Designing a minibinder against a Nocardia thioesterase

The target is a thioesterase from Nocardia, or possibly one domain of it.

Target sequence: MTFSVPVTVRGYELDVNGHLNQAVYHQYAEHARWEVMRAAGLVPDKIRLSGLGPVVLESTVKHLRELHLGDEVTVTCETEWGEGKVFRMRQRIIKLDGTVSAEFDVVLGLMDLTARKLVPNPTERFLELVDSGEVLGLRRGGHAAGR

Starting binder, 67 residues long: GRLKYVIIKIKYKYDDDDDDDDDDERAIKVTVTYYFEGSDDPVTLEFEGNFSRAELLRLLSRLAVFV

In silico complex, binder last:
Amino acid sequence: MTFSVPVTVRGYELDVNGHLNQAVYHQYAEHARWEVMRAAGLVPDKIRLSGLGPVVLESTVKHLRELHLGDEVTVTCETEWGEGKVFRMRQRIIKLDGTVSAEFDVVLGLMDLTARKLVPNPTERFLELVDSGEVLGLRRGGHAAGR
Amino acid sequence: GRLKYVIIKIKYKYDDDDDDDDDDERAIKVTVTYYFEGSDDPVTLEFEGNFSRAELLRLLSRLAVFV
Repeated sequence: MTFSVPVTVRGYELDVNGHLNQAVYHQYAEHARWEVMRAAGLVPDKIRLSGLGPVVLESTVKHLRELHLGDEVTVTCETEWGEGKVFRMRQRIIKLDGTVSAEFDVVLGLMDLTARKLVPNPTERFLELVDSGEVLGLRRGGHAAGR
Repeated sequence: GRLKYVIIKIKYKYDDDDDDDDDDERAIKVTVTYYFEGSDDPVTLEFEGNFSRAELLRLLSRLAVFV
């Protein structure tokens, strides 16, 4: 199951050509990333109390089809966890008819906000921070057996 | 030829081990690559510098990605 959020294009988000402004695509993707984090239970208070927060290291977007006023889209967010200091999110902005408007490949880290350094094991630290990791694709190894 | 698609890559620099001197940790590189029908060489623009969030959004807002 792929996490997604609905967004409807608003008039003040358009450029002079009547297309969704390029910068706003970035903001839609960011919104979805925070929504998936919130769905997992990583709310601002937990970031403040833990001193740990996700940060974007790199964002690549491919623009495929323009959006217009009133277009209804979904913004997907699939998280991929690896073995190093980074994790990835792949996102798509998709119109109701299935047309893909944009594709994102985002590289993230988990930052110790006081030290301003990436933690070396974001997967383990995220499991400690979230209420439910399923929406982030985090496994509940301790949930299975031998907890 | 006709614009096929645009790829925009934004790379944020954080000092991994050394956070010693600058208040601005938002050193950013933006690469914009335009791909045209007909398999010609893509056109690449690069922007690099220290950007606030607002400045980055303003730069991005000026990029033409569709016709």

The site on the target includes a strand from Val55 to His63, the loop after it through Glu66, a helical face from Gln22 to Glu30, and nearby residues such as His19, Asn21, Met111 and Arg116. The binder's first strand pairs with the target strand, while the binder's helix meets the helical face.

Every structure and effect here comes from comparing computed models, and none has been measured. Each variant makes a few swaps in the binder and is compared with the baseline, the best design so far.

1. Q: Is the Y5F, L63V variant predicted to outperform the baseline at binding? A: No, it underperforms. Binder Tyr5, in the first strand, rests against target Lys62, whereas Phe5, lacking the hydroxyl, only grazes target His63. In the binder's tail, Val63 gains a backbone hydrogen bond to target Gln22. Losing the lysine contact may outweigh that gain, though neither swap is tested alone.

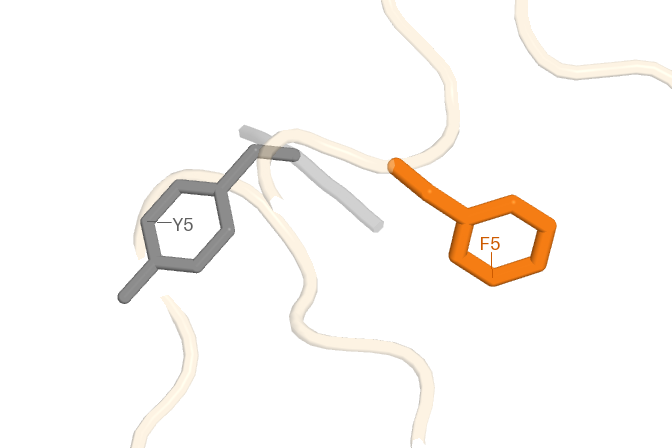
Y5F with the old binder laid onto the new pose, the old side chain gray and the new orange; target residues, blue in close-ups, are too distant to appear here. Throughout, dashed lines are the polar contacts of just the one model drawn; the text follows the consensus of the predictions, so the two can differ.

2. Q: Does the I8V, L63I variant enhance predicted binding? A: Yes, it does. Binder Ile8, in the first strand, touches target Gln22, Val61 and His63. The shorter Val8 touches only Val61 and keeps its backbone pairing there. Binder Ile63 and Leu60 both gain backbone hydrogen bonds to target Gln22, so a smaller residue 8 may let the helix and tail settle closer. This variant becomes the baseline.

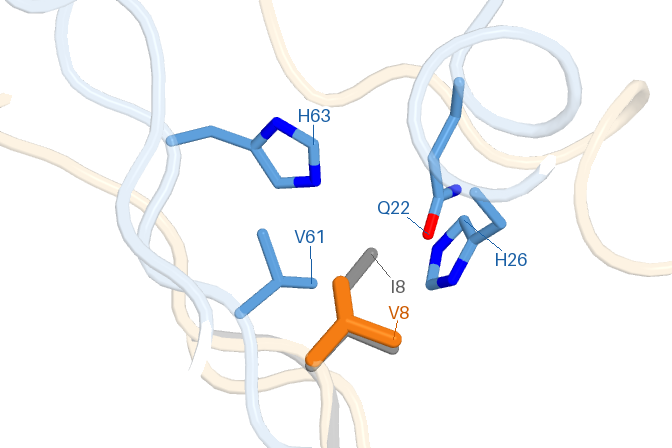
I8V beside target Gln22, His26, Val61 and His63.

3. Q: Is the predicted effect of V65L with F66L on affinity enhancing, neutral or detrimental? A: Detrimental. In the binder's tail, Leu65 adds target Tyr25 to the contacts valine makes. However, binder Phe66 lies along target His63 through Glu66, and Leu66 finds no lasting partner. Binder Ser61 also loses its backbone hydrogen bond to target Asn21. A flat ring seems to suit this loop better than a branched chain.

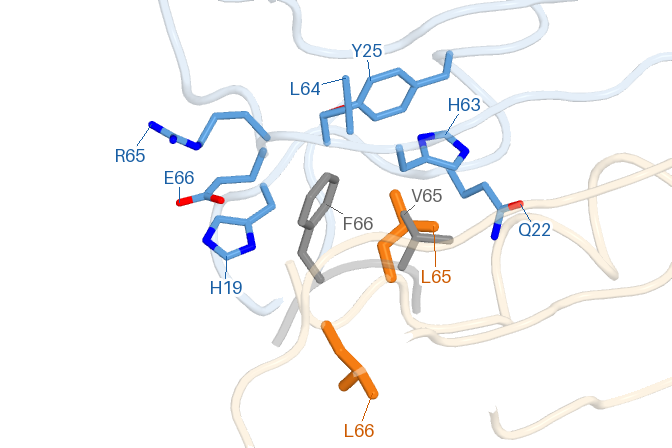
V65L and F66L near target Tyr25 and His63 through Glu66.

4. Q: Is V8I, F47Y, I63V expected to raise, lower or preserve binding? A: Lower it. Binder Ile8 again reaches target Gln22 and His63, but binder Leu60 and Val63 lack the baseline's backbone hydrogen bonds to Gln22, and binder Ser61 loses its bond to target Asn21. Binder residue 47, in the third strand, stays off the interface. The pattern fits crowding by a larger residue 8, although Val63 may contribute.

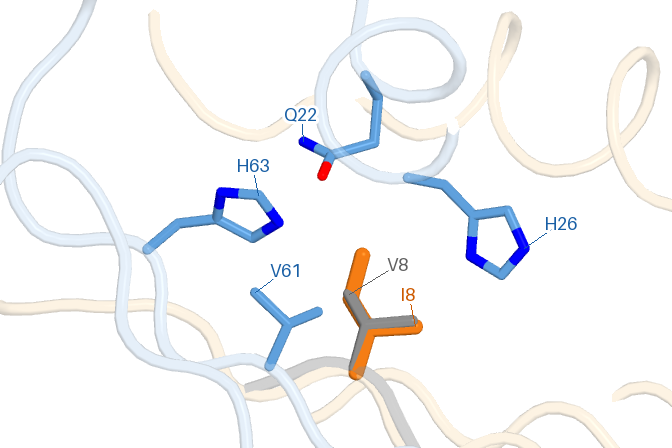
V8I among target Gln22, His26, Val61 and His63.

5. Q: Is the modelled interaction likely to be reinforced by Y12F with E25K? A: No, it is likely undermined, and severely. Binder Phe12 keeps tyrosine's strand pairing with target Leu57 and contact with Val56, but loses touch with Glu58. Binder loop residue Glu25 hydrogen-bonds to the backbone of target Val56, while Lys25 instead leans on target Val55 and Leu113. Lysine cannot accept a hydrogen bond as a carboxylate does, which may explain the drop.

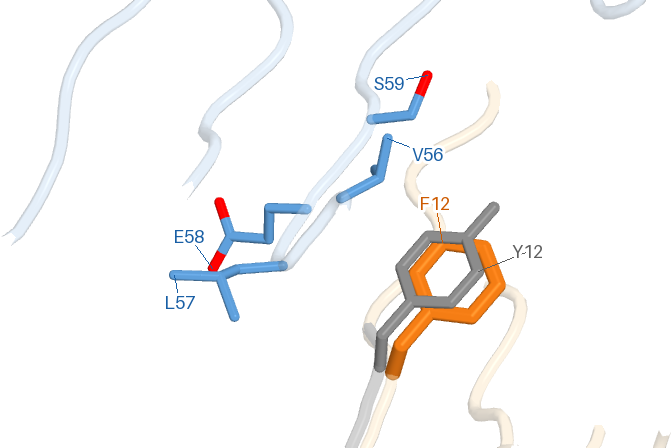
Y12F beside target Val56 through Ser59.

6. Q: Is the Y12F, D23N, E25R variant predicted to outperform the baseline? A: No, it underperforms by a wide margin. Binder Phe12 behaves as before, and Arg25, like lysine, trades the bond to target Val56 for contact with Val55 and Leu113. In the same binder loop, neutral Asn23 gives up the salt bridge from Asp23 to target Arg116. Both this variant and the previous one combine Phe12 with a positive residue 25, so either could be responsible.

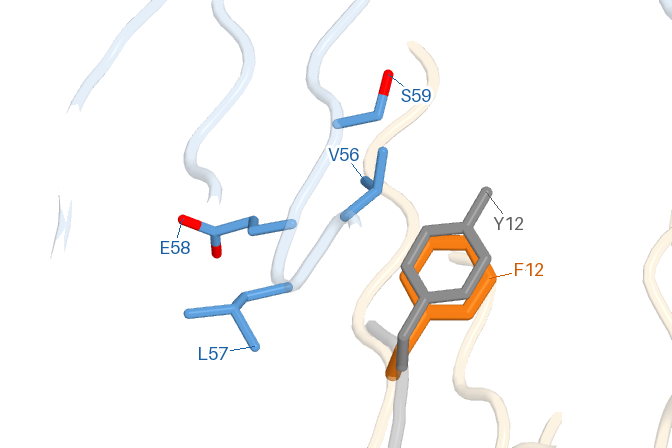
Y12F alongside target Val56, Leu57, Glu58 and Ser59.

7. Q: Does the K11R, A64P, F66H variant enhance predicted binding? A: Yes, it enhances it. Binder Lys11 only brushes the target strand, whereas the longer Arg11 forms a salt bridge with target Glu58. In the tail, His66 sits against target His19 and Glu66, and binder Val67 gains a backbone hydrogen bond with that glutamate. Binder Pro64 makes no lasting contact but may stiffen the tail. The credit cannot be divided, and all three swaps enter the new baseline.

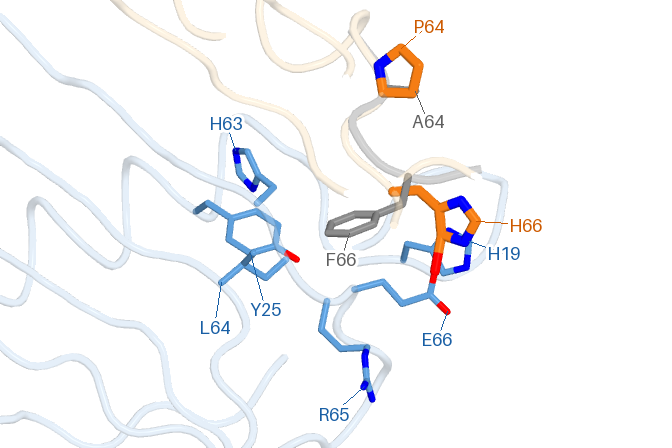
F66H and A64P near target His19, Tyr25 and His63 through Glu66.

8. Q: How is V8F with R53T predicted to affect affinity: is it enhancing, neutral or detrimental? A: Strongly detrimental. Binder Phe8 reaches target Gln22, and binder Leu60 and Ile63 lose their backbone hydrogen bonds to it. On the binder's helix, short, uncharged Thr53 cannot replace the salt bridge from Arg53 to target Glu30. Crowding and lost charge pairing are both plausible causes.

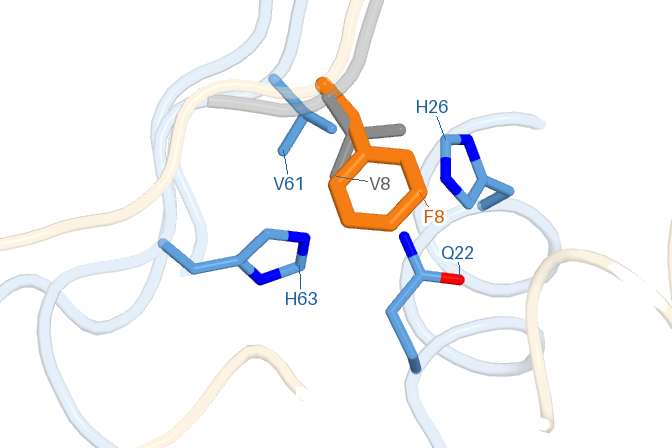
V8F beside target Gln22, His26, Val61 and His63.

9. Q: Is R2K with D19V expected to raise, lower or preserve binding? A: Preserve it. Binder residue 2, near the chain's start, is off the interface either way. Loop residue Asp19 has no lasting partner in this baseline, and Val19 gains a backbone hydrogen bond to target Arg116, apparently to little effect. The baseline stays.

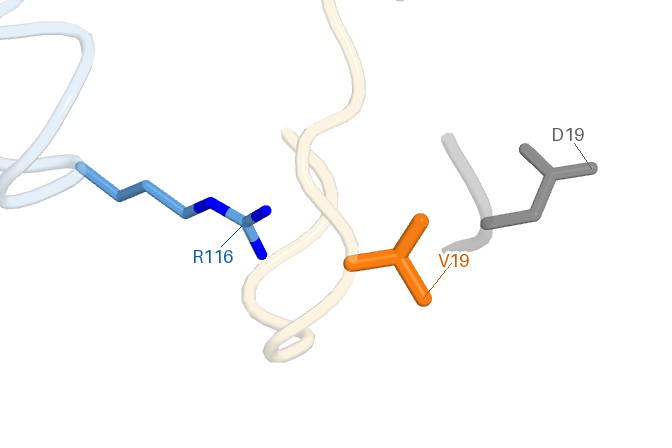
D19V near target Arg116, with the old binder laid onto the new pose.

10. Q: Is the modelled interaction likely to be reinforced by D19V, R62K, V67N? A: No, it is likely left as is. Binder Val19 again meets target Arg116, and helix residue 62 stays off the interface. Asn67 loses valine's contact with target Leu64 and backbone bond with Glu66. Binder His66 leaves target His19 for His63, Arg65 and a hydrogen bond to Tyr25, which may compensate.

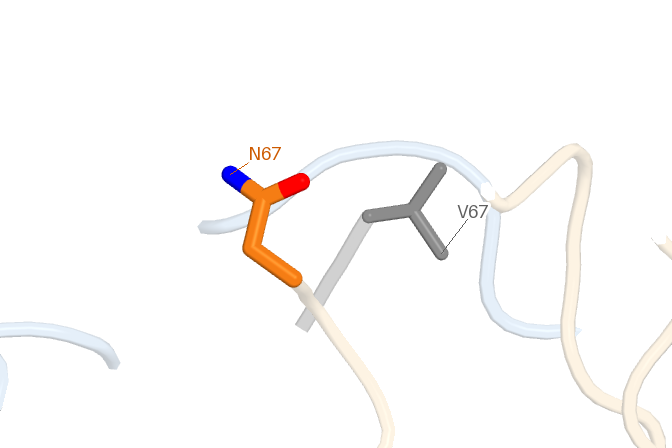
V67N with the old binder laid onto the new pose and no target residue near enough to draw.

11. Q: Is the I7F, I10S, Y12Q variant predicted to outperform the baseline? A: No, it falls far behind. All three binder strand positions keep a hold: Phe7 adds target Thr60 to its Lys62 contact, Ser10 still pairs with target Ser59, and Gln12 still pairs with target Leu57. Gln12 replaces the ring's packing against target Val56 with a hydrogen bond to its backbone, and binder Val67 loses its bond to target Glu66. Stripping hydrophobic bulk from positions 10 and 12 may loosen the strand.

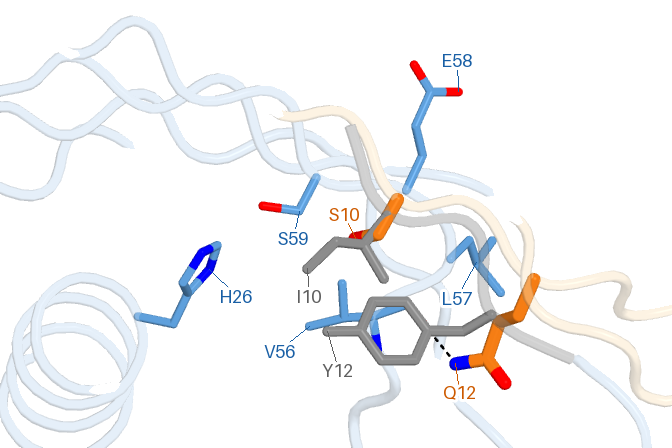
Y12Q and I10S near target His26 and Val56 through Ser59.

12. Q: Does the D19V, D21P variant enhance predicted binding? A: No, binding is essentially unaltered. Neither binder aspartate has a lasting target partner. Val19 just skims target Arg116, and Pro21 stays clear. This stretch of loop seems to tolerate losing charge.

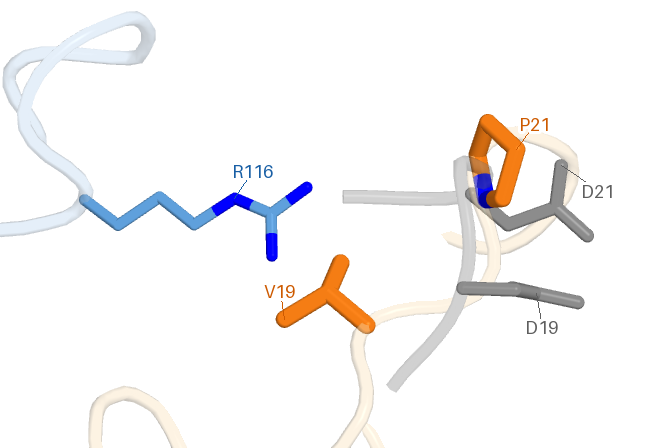
D19V and D21P near target Arg116, with the old binder laid onto the new pose.

13. Q: Is the predicted effect of Y12F, D22A, Y35H on affinity enhancing, neutral or detrimental? A: Neutral. Binder Phe12 keeps tyrosine's contacts with target Val56 and Leu57, so the hydroxyl looks dispensable. That points toward the Glu25 swaps as the main trouble in variants 5 and 6. Ala22 drops the binder loop's salt bridge to target Arg116 without apparent cost, and binder residue 35, in the second strand, is off the interface.

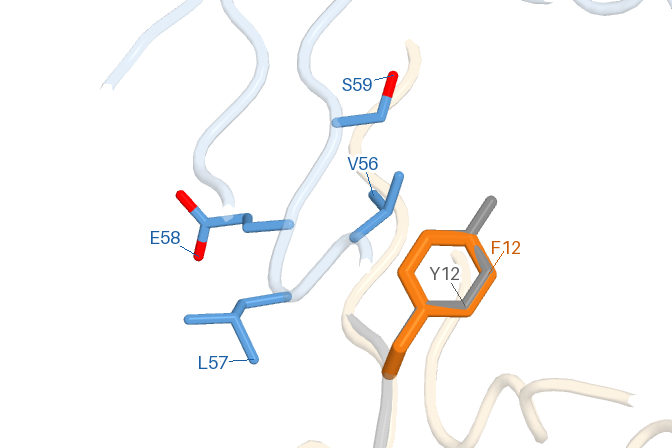
Y12F next to target Val56 through Ser59.

14. Q: Is V8M, Y14V, D22W expected to raise, lower or preserve binding? A: Lower it. Like phenylalanine, binder Met8 reaches target Gln22 while binder Leu60 and Ile63 lose their bonds to it. In the binder's loop, Val14 loses the tyrosine's packing against target Val55 and Met111. Trp22 lies against target Met111 and Arg116 in place of a salt bridge. Extra bulk at 8 and the missing ring at 14 are the likelier causes.

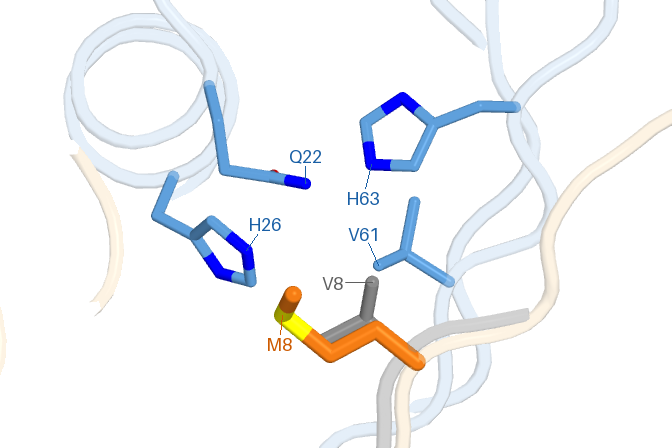
V8M among target Gln22, His26, Val61 and His63.

15. Q: Is the modelled interaction likely to be reinforced by D22A, D41N, E46I? A: No, it is likely left much the same. Binder residues 41, in a loop, and 46, in the third strand, have no lasting target contact before or after. Binder Ala22 again forfeits the salt bridge to target Arg116, suggesting that this pairing adds little.

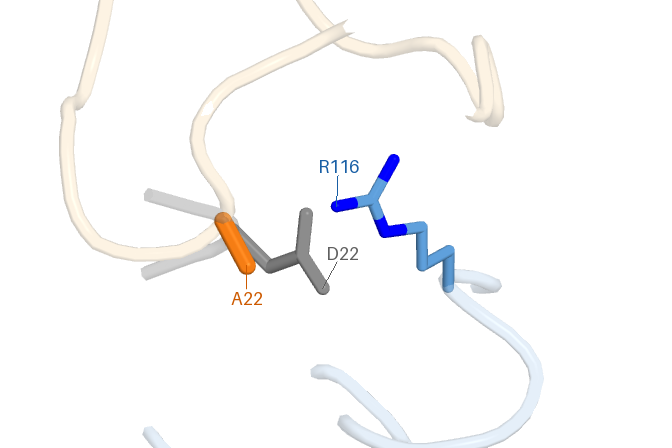
D22A near target Arg116.

16. Q: Is the I7V, V8S variant predicted to outperform the baseline? A: No, they perform alike. Binder Val7 keeps isoleucine's contact with target Lys62. Ser8 keeps the pairing with target Val61 and hydrogen-bonds to Gln22, perhaps offsetting the bond that binder Leu60 loses there. Small size seems to matter more than hydrophobicity at position 8.

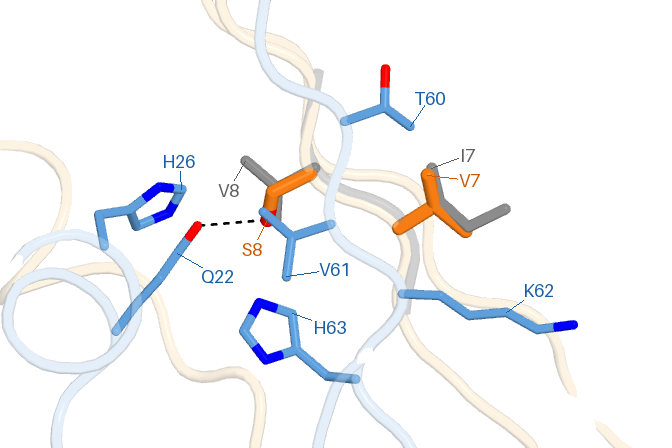
V8S and I7V near target Gln22, His26 and Thr60 through His63.

17. Q: Does the Y5M, D15N, R53I variant enhance predicted binding? A: No, it reduces binding sharply. Binder Met5 loses tyrosine's contact with target Lys62, and Ile53 loses the salt bridge to target Glu30. Binder Leu60 also comes away from target Gln22, Ala23 and His26, while loop residue 15 only grazes target Arg116 either way. Arg53 may hold the helix in place, though the swap at position 5 could share the blame.

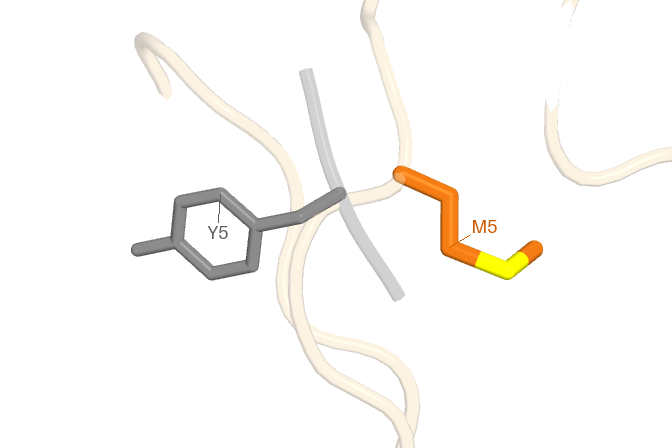
Y5M with the old binder laid onto the new pose and no target residue close enough to show.

The best design is variant 7, which carries I8V, K11R, L63I, A64P and F66H. It is predicted to bind far better than the starting design, and its interface is modelled with confidence.

Final sequence: GRLKYVIVKIRYKYDDDDDDDDDDERAIKVTVTYYFEGSDDPVTLEFEGNFSRAELLRLLSRIPVHV

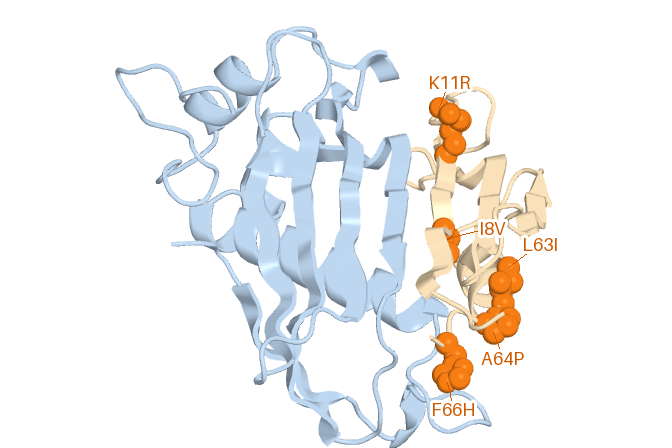
The whole final complex, with the target pale blue, the binder pale orange and the side chains that differ from the start as orange spheres.

What does this target want from a binder? The predictions favor a strand whose backbone pairs, through binder positions 6, 8, 10 and 12, with target His63, Val61, Ser59 and Leu57. They favor a small side chain at 8, valine or serine, and an aromatic ring at 12, along with tyrosines at 5 and 14. The preferred charges are Lys9 and Arg11 facing target Glu58, Arg53 facing target Glu30, and Glu25 reaching the backbone of target Val56. Against the target's helical face they favor binder Leu57 and Leu60, followed by a tail with Ile63, Pro64 and a ring at 66.

The models disfavor bulk at binder position 8, a positive residue at 25, loss of Arg53, leucine at 66 and polar replacements at 10 and 12 together. Binder Asp19, Asp21 and Asp22 appear replaceable. Because swaps always come in groups, each of these preferences is an inference.